Sequence changes in a minibinder against a putative fimbrial usher protein from Citrobacter

Target sequence: MFETFSGRNYLVNAVIPGNIAPPVGAIVRDAKGRNQGLVGLHGALYASGVEDNSRLEVRWGSHTNEHCFIQMPDNHHQPVKKIGYTQITAQCVGS

Starting binder sequence: GLVSRDEEVFIRLRDHGRVEVTLHVDGVSVFVQAPAKSPKDVDVEALVRAIEEKLRKYGLSLSEESEDFIRRAFREGKPNARFRALN

Modelled complex:
Amino acid sequence: MFETFSGRNYLVNAVIPGNIAPPVGAIVRDAKGRNQGLVGLHGALYASGVEDNSRLEVRWGSHTNEHCFIQMPDNHHQPVKKIGYTQITAQCVGS
Amino acid sequence: GLVSRDEEVFIRLRDHGRVEVTLHVDGVSVFVQAPAKSPKDVDVEALVRAIEEKLRKYGLSLSEESEDFIRRAFREGKPNARFRALN
Repeated sequence: MFETFSGRNYLVNAVIPGNIAPPVGAIVRDAKGRNQGLVGLHGALYASGVEDNSRLEVRWGSHTNEHCFIQMPDNHHQPVKKIGYTQITAQCVGS
Repeated sequence: GLVSRDEEVFIRLRDHGRVEVTLHVDGVSVFVQAPAKSPKDVDVEALVRAIEEKLRKYGLSLSEESEDFIRRAFREGKPNARFRALN
């Protein structure tokens, strides 16, 4: 029996309230707990196989103020992009 | 110019007896995993069907080249393999 997951790919420019990008090197995890990679320059992060309406966690430390969450959109009515990802700008909100 | 679908397939044998397949087709990714101590223990036809089911939700299908690669990689027992198809 196979565990199978699927979803759209995103390039996200993440913005913490107050016009601040998350730190370069912050770890991105999806709702399934998979490591999606690291935040790059200008809050850029790539996340693959992201389910509609799911949340991404962005974390740069173990303290409660060293993370934020991105609410991913519901794109089920949108065509899949031929270029390999959908680009969005999204707020990354703390607890 | 020609418009082609980009496909990449990654096959990994993970520690603790798990096989993982990651597939990228255009703007969608599919992740499939199963308990297996070896790629040869995996029902590869069931694996391909599971992938096709997920891609169908997005109006996509797996190319014959990628299917052949997956079958070949599992038949040969490769612990890690990567393939990219450009059409």

All structures and binding outcomes described here are computed predictions, with no experimental measurements behind them.

1. Valine 28 to tyrosine, phenylalanine 31 to glutamine and glutamine 33 to arginine together increased predicted binding. All three lay in the binder's third strand, which paired with a target strand through backbone hydrogen bonds. Val28 had contacted only target Val80, whereas Tyr28 also lay against target Gly7 and Arg8 and formed a backbone hydrogen bond to Asn9. Gln31 stayed against target Phe5 but gave up the phenylalanine's contacts with Arg34 and Ser48. Arg33 kept the backbone bond to target Glu3 and also reached Phe5. Some contacts with target Phe2, Val80 and Lys82 were lost elsewhere. The gain could not be assigned to one change from this variant alone, which became the parent sequence.

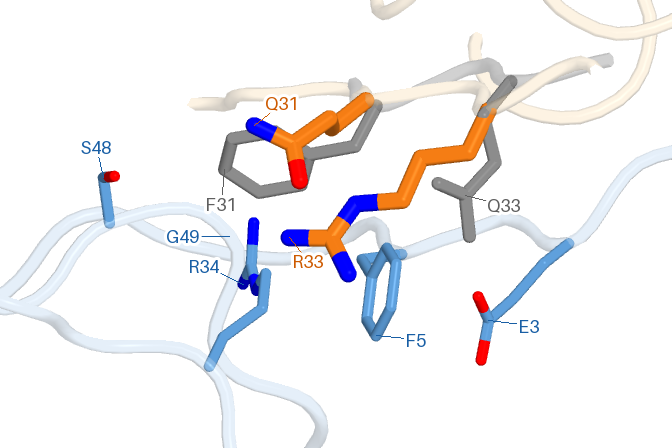
Phenylalanine 31 to glutamine and glutamine 33 to arginine near target Glu3, Phe5, Arg34 and Ser48, with old side chains in gray, new ones in orange and target residues in blue. Only one of the repeated predictions is pictured each time, with dashes for its possible hydrogen bonds; the text goes by what most predictions agree on, which may be fewer bonds.

2. Serine 29 to valine made the binder less sticky toward the target in the prediction. In the third strand, Ser29 had hydrogen-bonded to target Asn9 and rested against Ser48. Valine kept the backbone pairing with target Gly7 and touched Gly49, but had no hydroxyl to offer Asn9. The neighboring binder residues Gly27 and Tyr28 also lost their backbone bonds to that asparagine. New polar contacts elsewhere evidently did not compensate, suggesting that the bonding around target Asn9 mattered. Serine was retained.

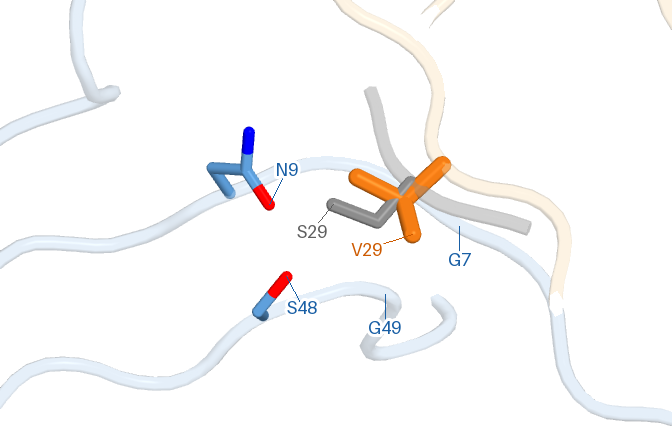
Serine 29 to valine beside target Gly7, Asn9, Ser48 and Gly49.

3. With histidine 24 to lysine, predicted binding stayed about level. His24, in the binder's second strand, had only grazed target Asn9 and Ser48, and lysine made similarly marginal contact with target Tyr46. A hydrogen bond appeared between binder Gln31 and target Arg34 without evident benefit. Position 24 seemed too peripheral for the added charge to matter, and the parent sequence was kept.

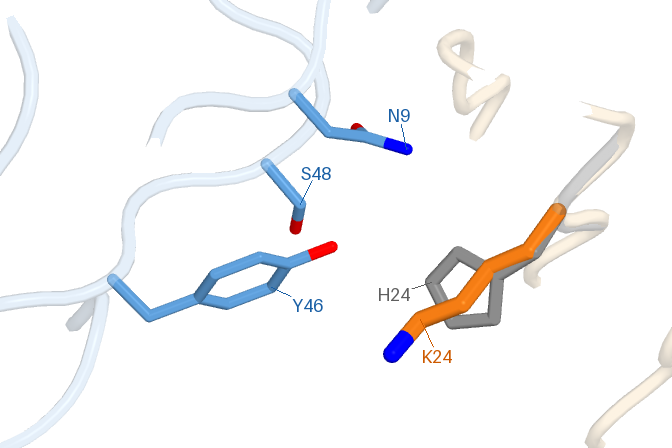
Histidine 24 to lysine with target Asn9, Tyr46 and Ser48.

4. The variant combining glutamine 31 to isoleucine, arginine 33 to valine and lysine 54 to histidine lost predicted affinity. Both new strand residues preserved the backbone pairing. Ile31 added contact with target Arg34, while the short Val33 no longer reached target Phe5. In the binder's first helix, His54 kept the lysine's contacts with target Thr4 and Ser6 and added a hydrogen bond to Ser6, while binder Tyr58 lost contact with target Gly7. These mixed effects did not identify a cause, and none of the changes was kept.

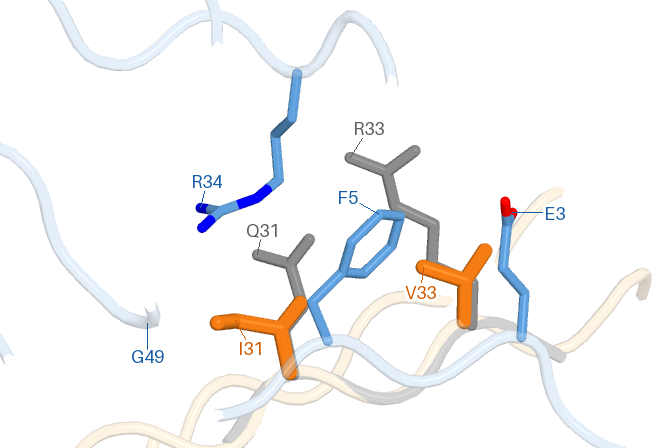
Glutamine 31 to isoleucine and arginine 33 to valine with target Glu3, Phe5 and Arg34.

5. The binder bearing tyrosine 28 to asparagine was predicted to stick far worse than the parent sequence. No reliable bound arrangement was obtained, so the asparagine's contacts could not be described. The tyrosine had spanned target Gly7, Arg8 and Val80, and a short polar amide probably could not replace the packing surface of its ring. Tyr28 was retained.

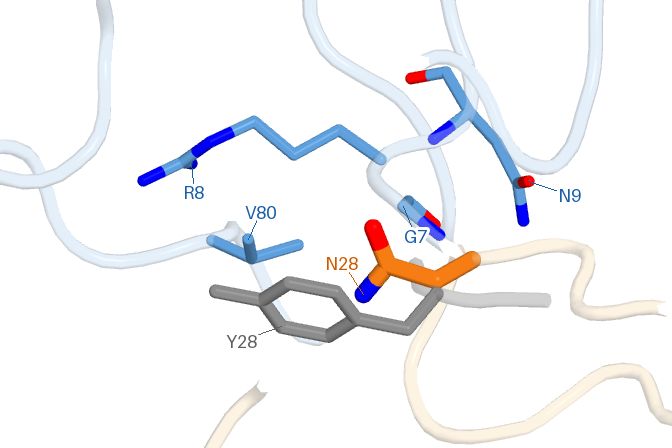
Tyrosine 28 to asparagine, superimposed on the parent's bound position, with target Gly7, Arg8, Asn9 and Val80.

6. For tyrosine 58 to glycine, the computed change in binding was an increase. Tyr58, in the first helix, had lain against target Gly7, whereas glycine only brushed target Val80. The gains came in the binder's loops, where Asp26 contacted target Lys82 and formed a salt bridge with it, and Leu60 settled against target Val80. Binder Tyr28 lost its backbone bond to target Asn9. Removing the bulky ring may have let these loops sit closer to the target, outweighing glycine's usual cost in a helix. This variant became the parent sequence.

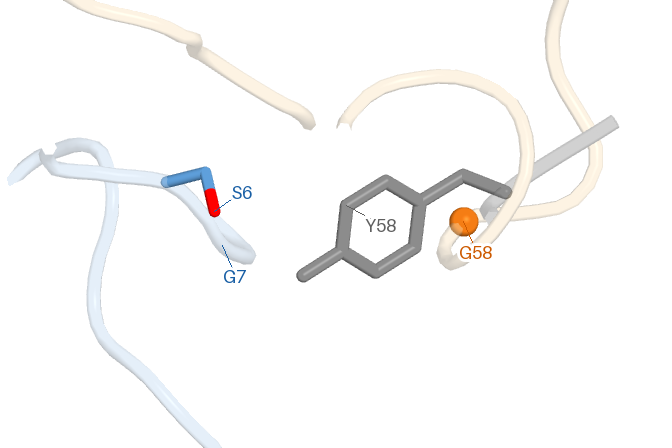
Tyrosine 58 to glycine near target Ser6 and Gly7.

7. Arginine 33 to asparagine left the modelled binder about as sticky as before. In this parent, Arg33 formed a salt bridge with target Glu3 and lay against both Glu3 and Phe5. Asparagine kept the backbone pairing and hydrogen-bonded to Glu3 instead. A neutral polar contact thus appeared to serve about as well as the charged one, and arginine remained in place.

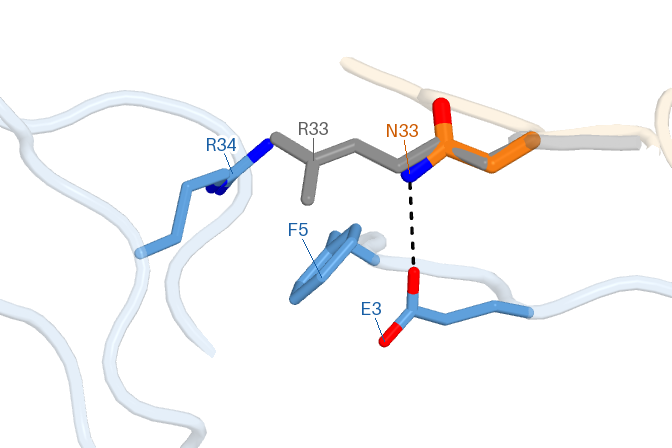
Arginine 33 to asparagine with target Glu3, Phe5 and Arg34.

8. Given glutamine 31 to phenylalanine, predicted binding dropped. This change restored the starting residue, whose ring again contacted target Phe5, Arg34 and Ser48, and binder Tyr28 gained contact with target Ser6. However, the hydrogen bond that Gln31 made to target Arg34 in this parent was lost. The partly polar site apparently suited a flexible amide better than a ring with more contacts. Glutamine was kept, and the result suggested that it had contributed to the gain in variant 1.

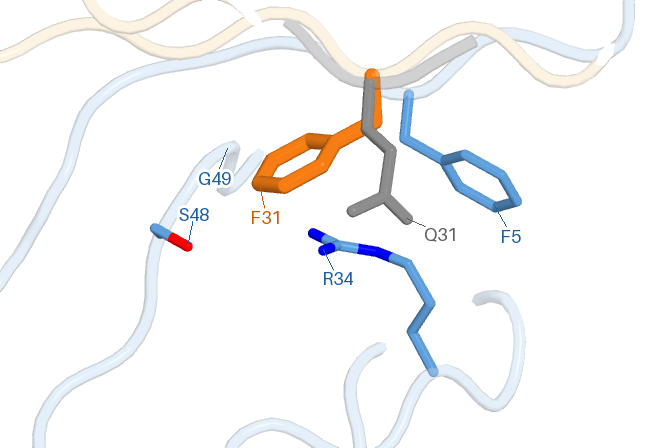
Glutamine 31 to phenylalanine with target Phe5, Arg34 and Ser48.

9. The variant carrying tyrosine 28 to tryptophan, arginine 33 to histidine and lysine 54 to tyrosine lost much of its predicted affinity. The complex could not be modelled with confidence. In the parent, these positions had covered target Gly7, Arg8 and Val80, then Glu3 and Phe5, and then Thr4 and Ser6, respectively. The new rings may have crowded the paired strands, but their effects could not be separated. All three changes were discarded.

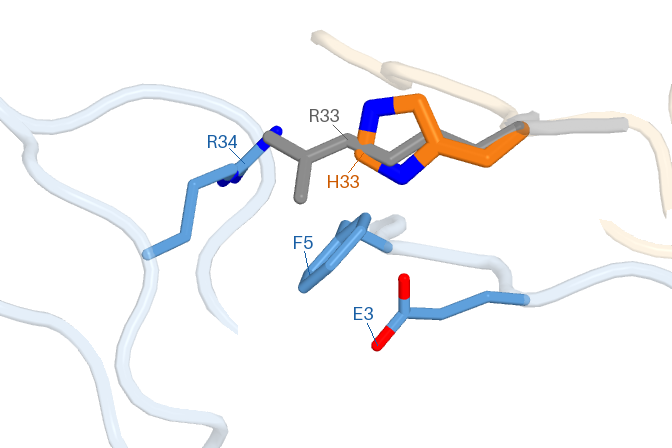
Arginine 33 to histidine, superimposed on the parent's bound position, with target Glu3, Phe5 and Arg34.

10. With valine 32 to glutamine, the binder was expected to stick far worse than the parent sequence. Val32, in the third strand, had packed against target Phe2. Glutamine instead touched and hydrogen-bonded to target Thr4. Farther away, binder Asp26 lost its salt bridge to target Lys82, and binder Leu60 left target Val80. A new hydrogen bond was apparently a poor exchange for a nonpolar, strand-favoring residue beside the target's aromatic ring. Valine was retained.

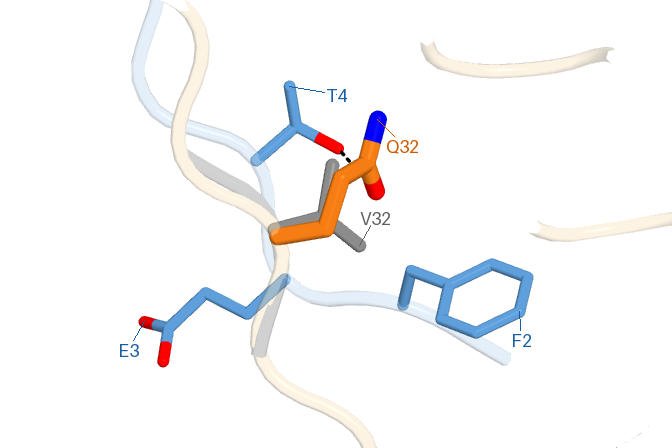
Valine 32 to glutamine with target Phe2, Glu3 and Thr4.

11. Proline 79 to alanine produced an increase in computed binding. Neither residue at this binder loop position made persistent contact with the target. The only contact gained was between binder Val42 and target Phe2. Releasing proline's backbone constraint may have subtly adjusted the fold, but the contacts did not establish a mechanism. The variant became the parent sequence.

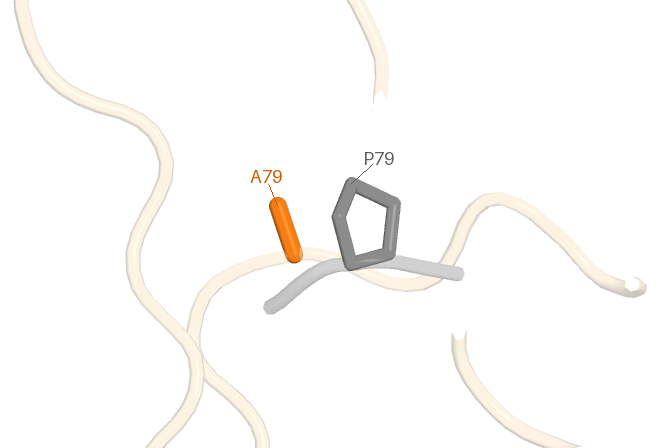
Proline 79 to alanine, with no target residue near enough to be shown.

12. Aspartate 26 to glutamine, arginine 33 to histidine and leucine 60 to valine together rendered the modelled binder less sticky. Gln26 still touched target Lys82 but could not form the salt bridge. His33 kept the backbone pairing and the contact with target Phe5, losing the salt bridge to Glu3 along with the arginine's close approach to the like-charged target Arg34. The shorter Val60 scarcely reached target Val80. Any of the lost attractions could have contributed, and the parent sequence was kept.

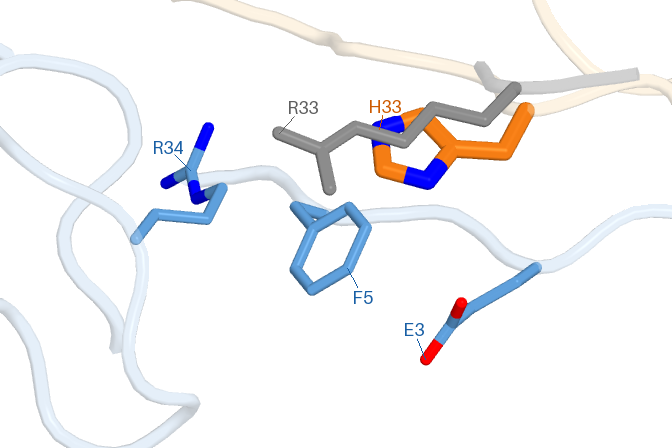
Arginine 33 to histidine with target Glu3, Phe5 and Arg34.

13. Predicted binding held roughly steady with leucine 47 to alanine. This first-helix position contacted target Phe2 with either side chain. Binder Val32 lost its contact with Phe2, and binder Arg33 its salt bridge to target Glu3, at no clear cost. Because several binder residues surrounded Phe2, the full bulk of leucine may have been dispensable. The change was not carried forward.

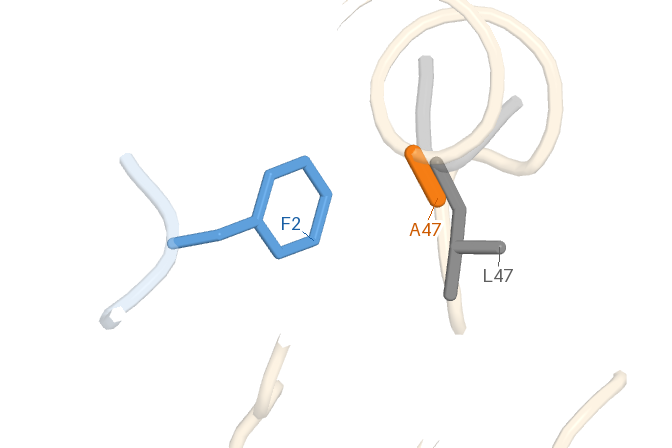
Leucine 47 to alanine beside target Phe2.

14. The valine 32 to proline variant showed a large loss of predicted affinity. Valine had contacted target Phe2 and Thr4, whereas proline touched only Thr4. Binder Gln31 gained a hydrogen bond to target Arg34 but stopped packing against Phe5, and the salt bridge from binder Asp26 to target Lys82 disappeared. Proline lacks a backbone amide hydrogen and probably distorted the strand. As with glutamine here, the disturbance extended well beyond Phe2, suggesting that valine helped position the whole strand. It was again retained.

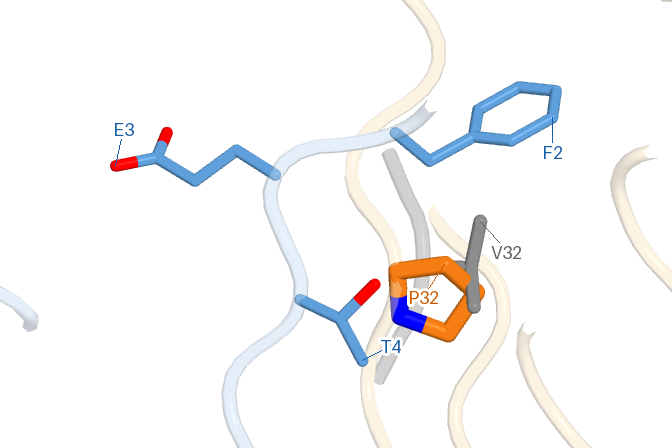
Valine 32 to proline with target Phe2, Glu3 and Thr4.

15. The binder bearing arginine 33 to asparagine, now alongside Ala79, was predicted to stick about as well as the parent sequence. As in variant 7, a hydrogen bond replaced the salt bridge to target Glu3. Contacts with target Phe5 and Arg34 were lost, but so was the proximity of two positive charges, which may have offset the cost. Arg33 was kept.

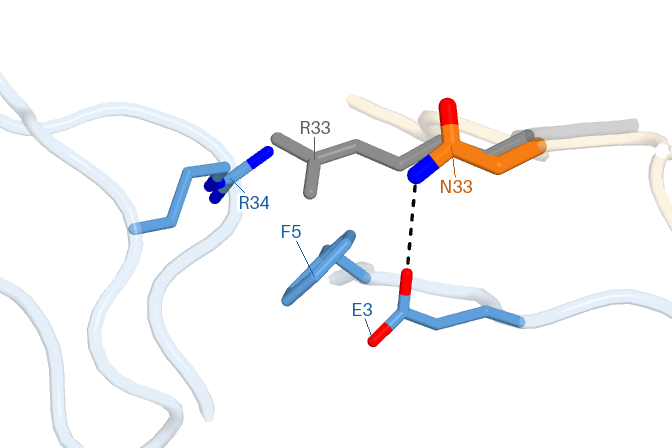
Arginine 33 to asparagine with target Glu3, Phe5 and Arg34.

16. For serine 29 to glycine, glutamine 31 to histidine and arginine 33 to glutamine, the computed result was a large decrease in binding. Gly29 bonded to target Gly7 and Asn9 through its backbone but lost the serine's contact with Ser48. His31 added hydrogen bonds to target Arg34 and Ser48, while Gln33 kept only its backbone pairing with target Glu3. Binder Asp26 lost its salt bridge to target Lys82, and binder Tyr28 exchanged contact with target Arg8 for Ser6 and Asn9. Glycine may have loosened the strand, although no change was isolated. None was adopted.

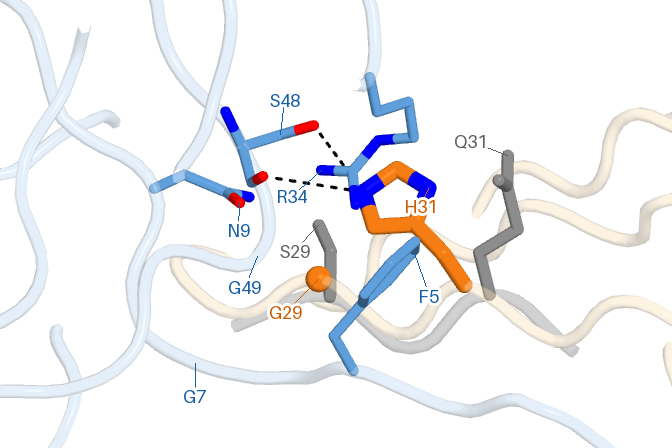
Glutamine 31 to histidine and serine 29 to glycine with target Phe5, Gly7, Asn9, Arg34 and Ser48.

17. Aspartate 26 to glutamine alone made the binder less sticky in the prediction. This loop residue still lay against target Lys82, but the neutral amide could not maintain the salt bridge, and a new contact between binder Tyr28 and target Ser6 did not compensate. The negative charge therefore appeared useful, and its removal could account for at least part of the loss in variant 12. Aspartate was retained.

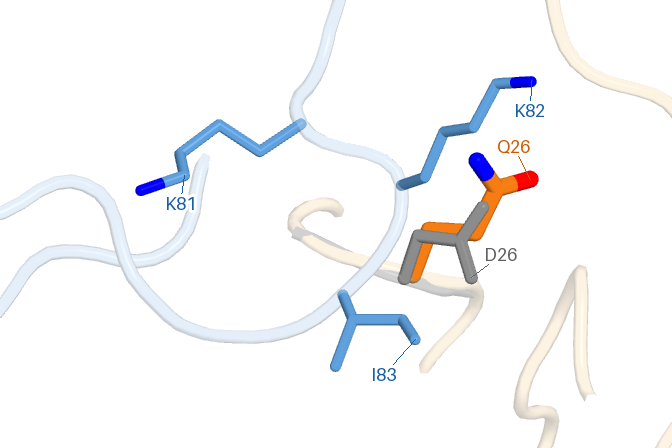
Aspartate 26 to glutamine with target Lys81, Lys82 and Ile83.

18. With serine 4 to lysine, tyrosine 28 to glutamine and serine 29 to leucine, predicted binding fell sharply. No dependable binding geometry emerged. Binder Ser4, in a loop, had been at the edge of contact with target Lys82, where another lysine might be repelled. The other changes removed the ring covering target Gly7, Arg8 and Val80 and the hydroxyl that bonded to Asn9. The loss was consistent with variants 2 and 5 but could not be apportioned, and the parent sequence was kept.

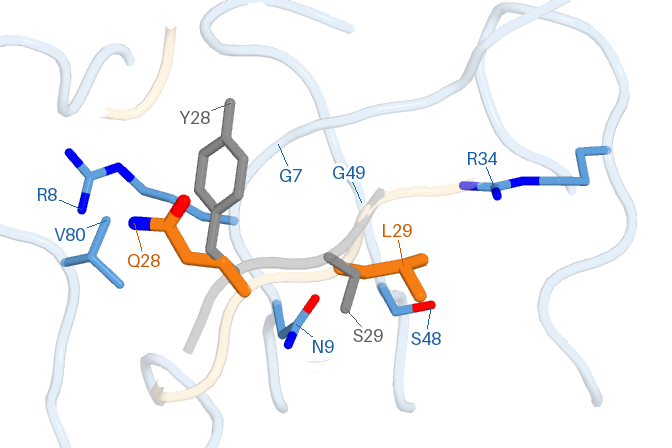
Serine 29 to leucine and tyrosine 28 to glutamine, superimposed on the parent's bound position, with target Gly7, Arg8, Asn9, Ser48 and Val80.

19. The variant with glycine 27 to proline, glutamine 31 to leucine and lysine 54 to alanine lost predicted affinity by a wide margin. The loop residue Gly27 had formed backbone hydrogen bonds with target Asn9, Lys81 and Ile83. Proline bonded only to Asn9 and pressed against target Val80 and Gly84, while binder Asp26 lost hold of target Lys82. Leu31 preserved the contacts with target Phe5, but Ala54 hardly reached target Thr4 and Ser6. Distortion of the loop was a plausible cause, though it was not tested separately. The changes were discarded.

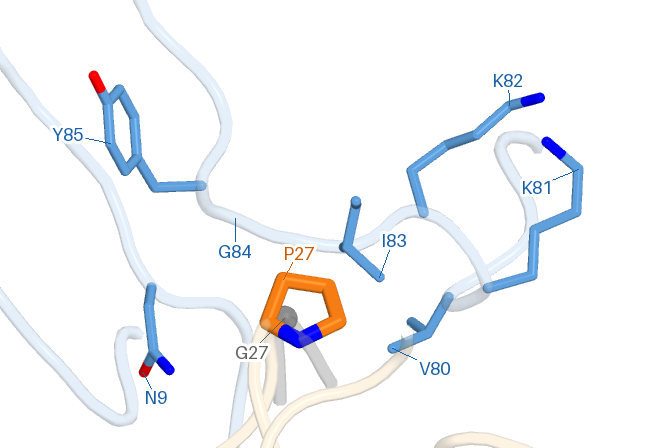
Glycine 27 to proline with target Asn9, Val80, Lys81, Lys82, Ile83 and Gly84.

The best design overall was variant 11, which carried valine 28 to tyrosine, phenylalanine 31 to glutamine, glutamine 33 to arginine, tyrosine 58 to glycine and proline 79 to alanine. It was predicted to bind far better than the starting design, with a confidently modelled interface.

Final binder sequence: GLVSRDEEVFIRLRDHGRVEVTLHVDGYSVQVRAPAKSPKDVDVEALVRAIEEKLRKGGLSLSEESEDFIRRAFREGKANARFRALN

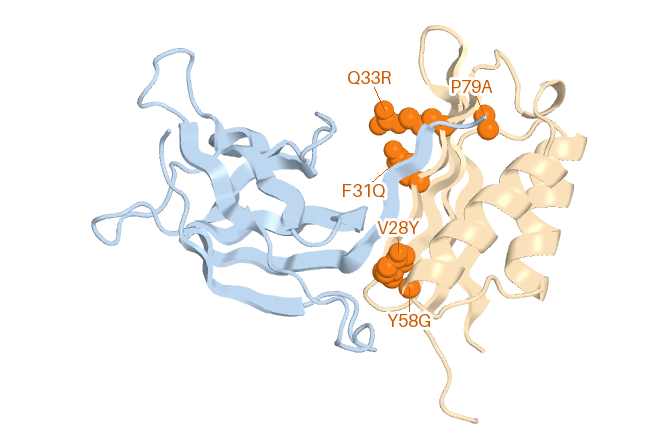
The final complex, with the target in pale blue, the binder in pale orange and the side chains that differ from the start as orange spheres.

Overall, the predictions favored an undistorted binder strand paired with the target's backbone at Glu3, Phe5 and Gly7, preceded by a loop bonding to target Asn9, Lys81 and Ile83. In that loop, they favored a negative charge at position 26 facing target Lys82; Gly27 supplied the backbone bonds but was never changed alone. Along the strand, they favored tyrosine at 28 over target Gly7, Arg8 and Val80, serine's small hydroxyl side chain at 29 for target Asn9, glutamine at 31 beside target Phe5 and Arg34, and valine at 32 against target Phe2. Position 33 accepted either arginine or asparagine opposite target Glu3.

Beyond the strand, binder Ala34, Val42, Ala46 and Leu47 formed a nonpolar patch around target Phe2, with alanine tolerated at 47. Binder Lys54 covered target Thr4 and Ser6, and binder Leu60 met target Val80. Glycine was preferred to tyrosine at binder position 58, and alanine to proline at 79. The predictions argued against neutralizing Asp26, placing a short polar residue at 28, losing the hydroxyl at 29, restoring phenylalanine at 31, or putting glutamine or proline at 32.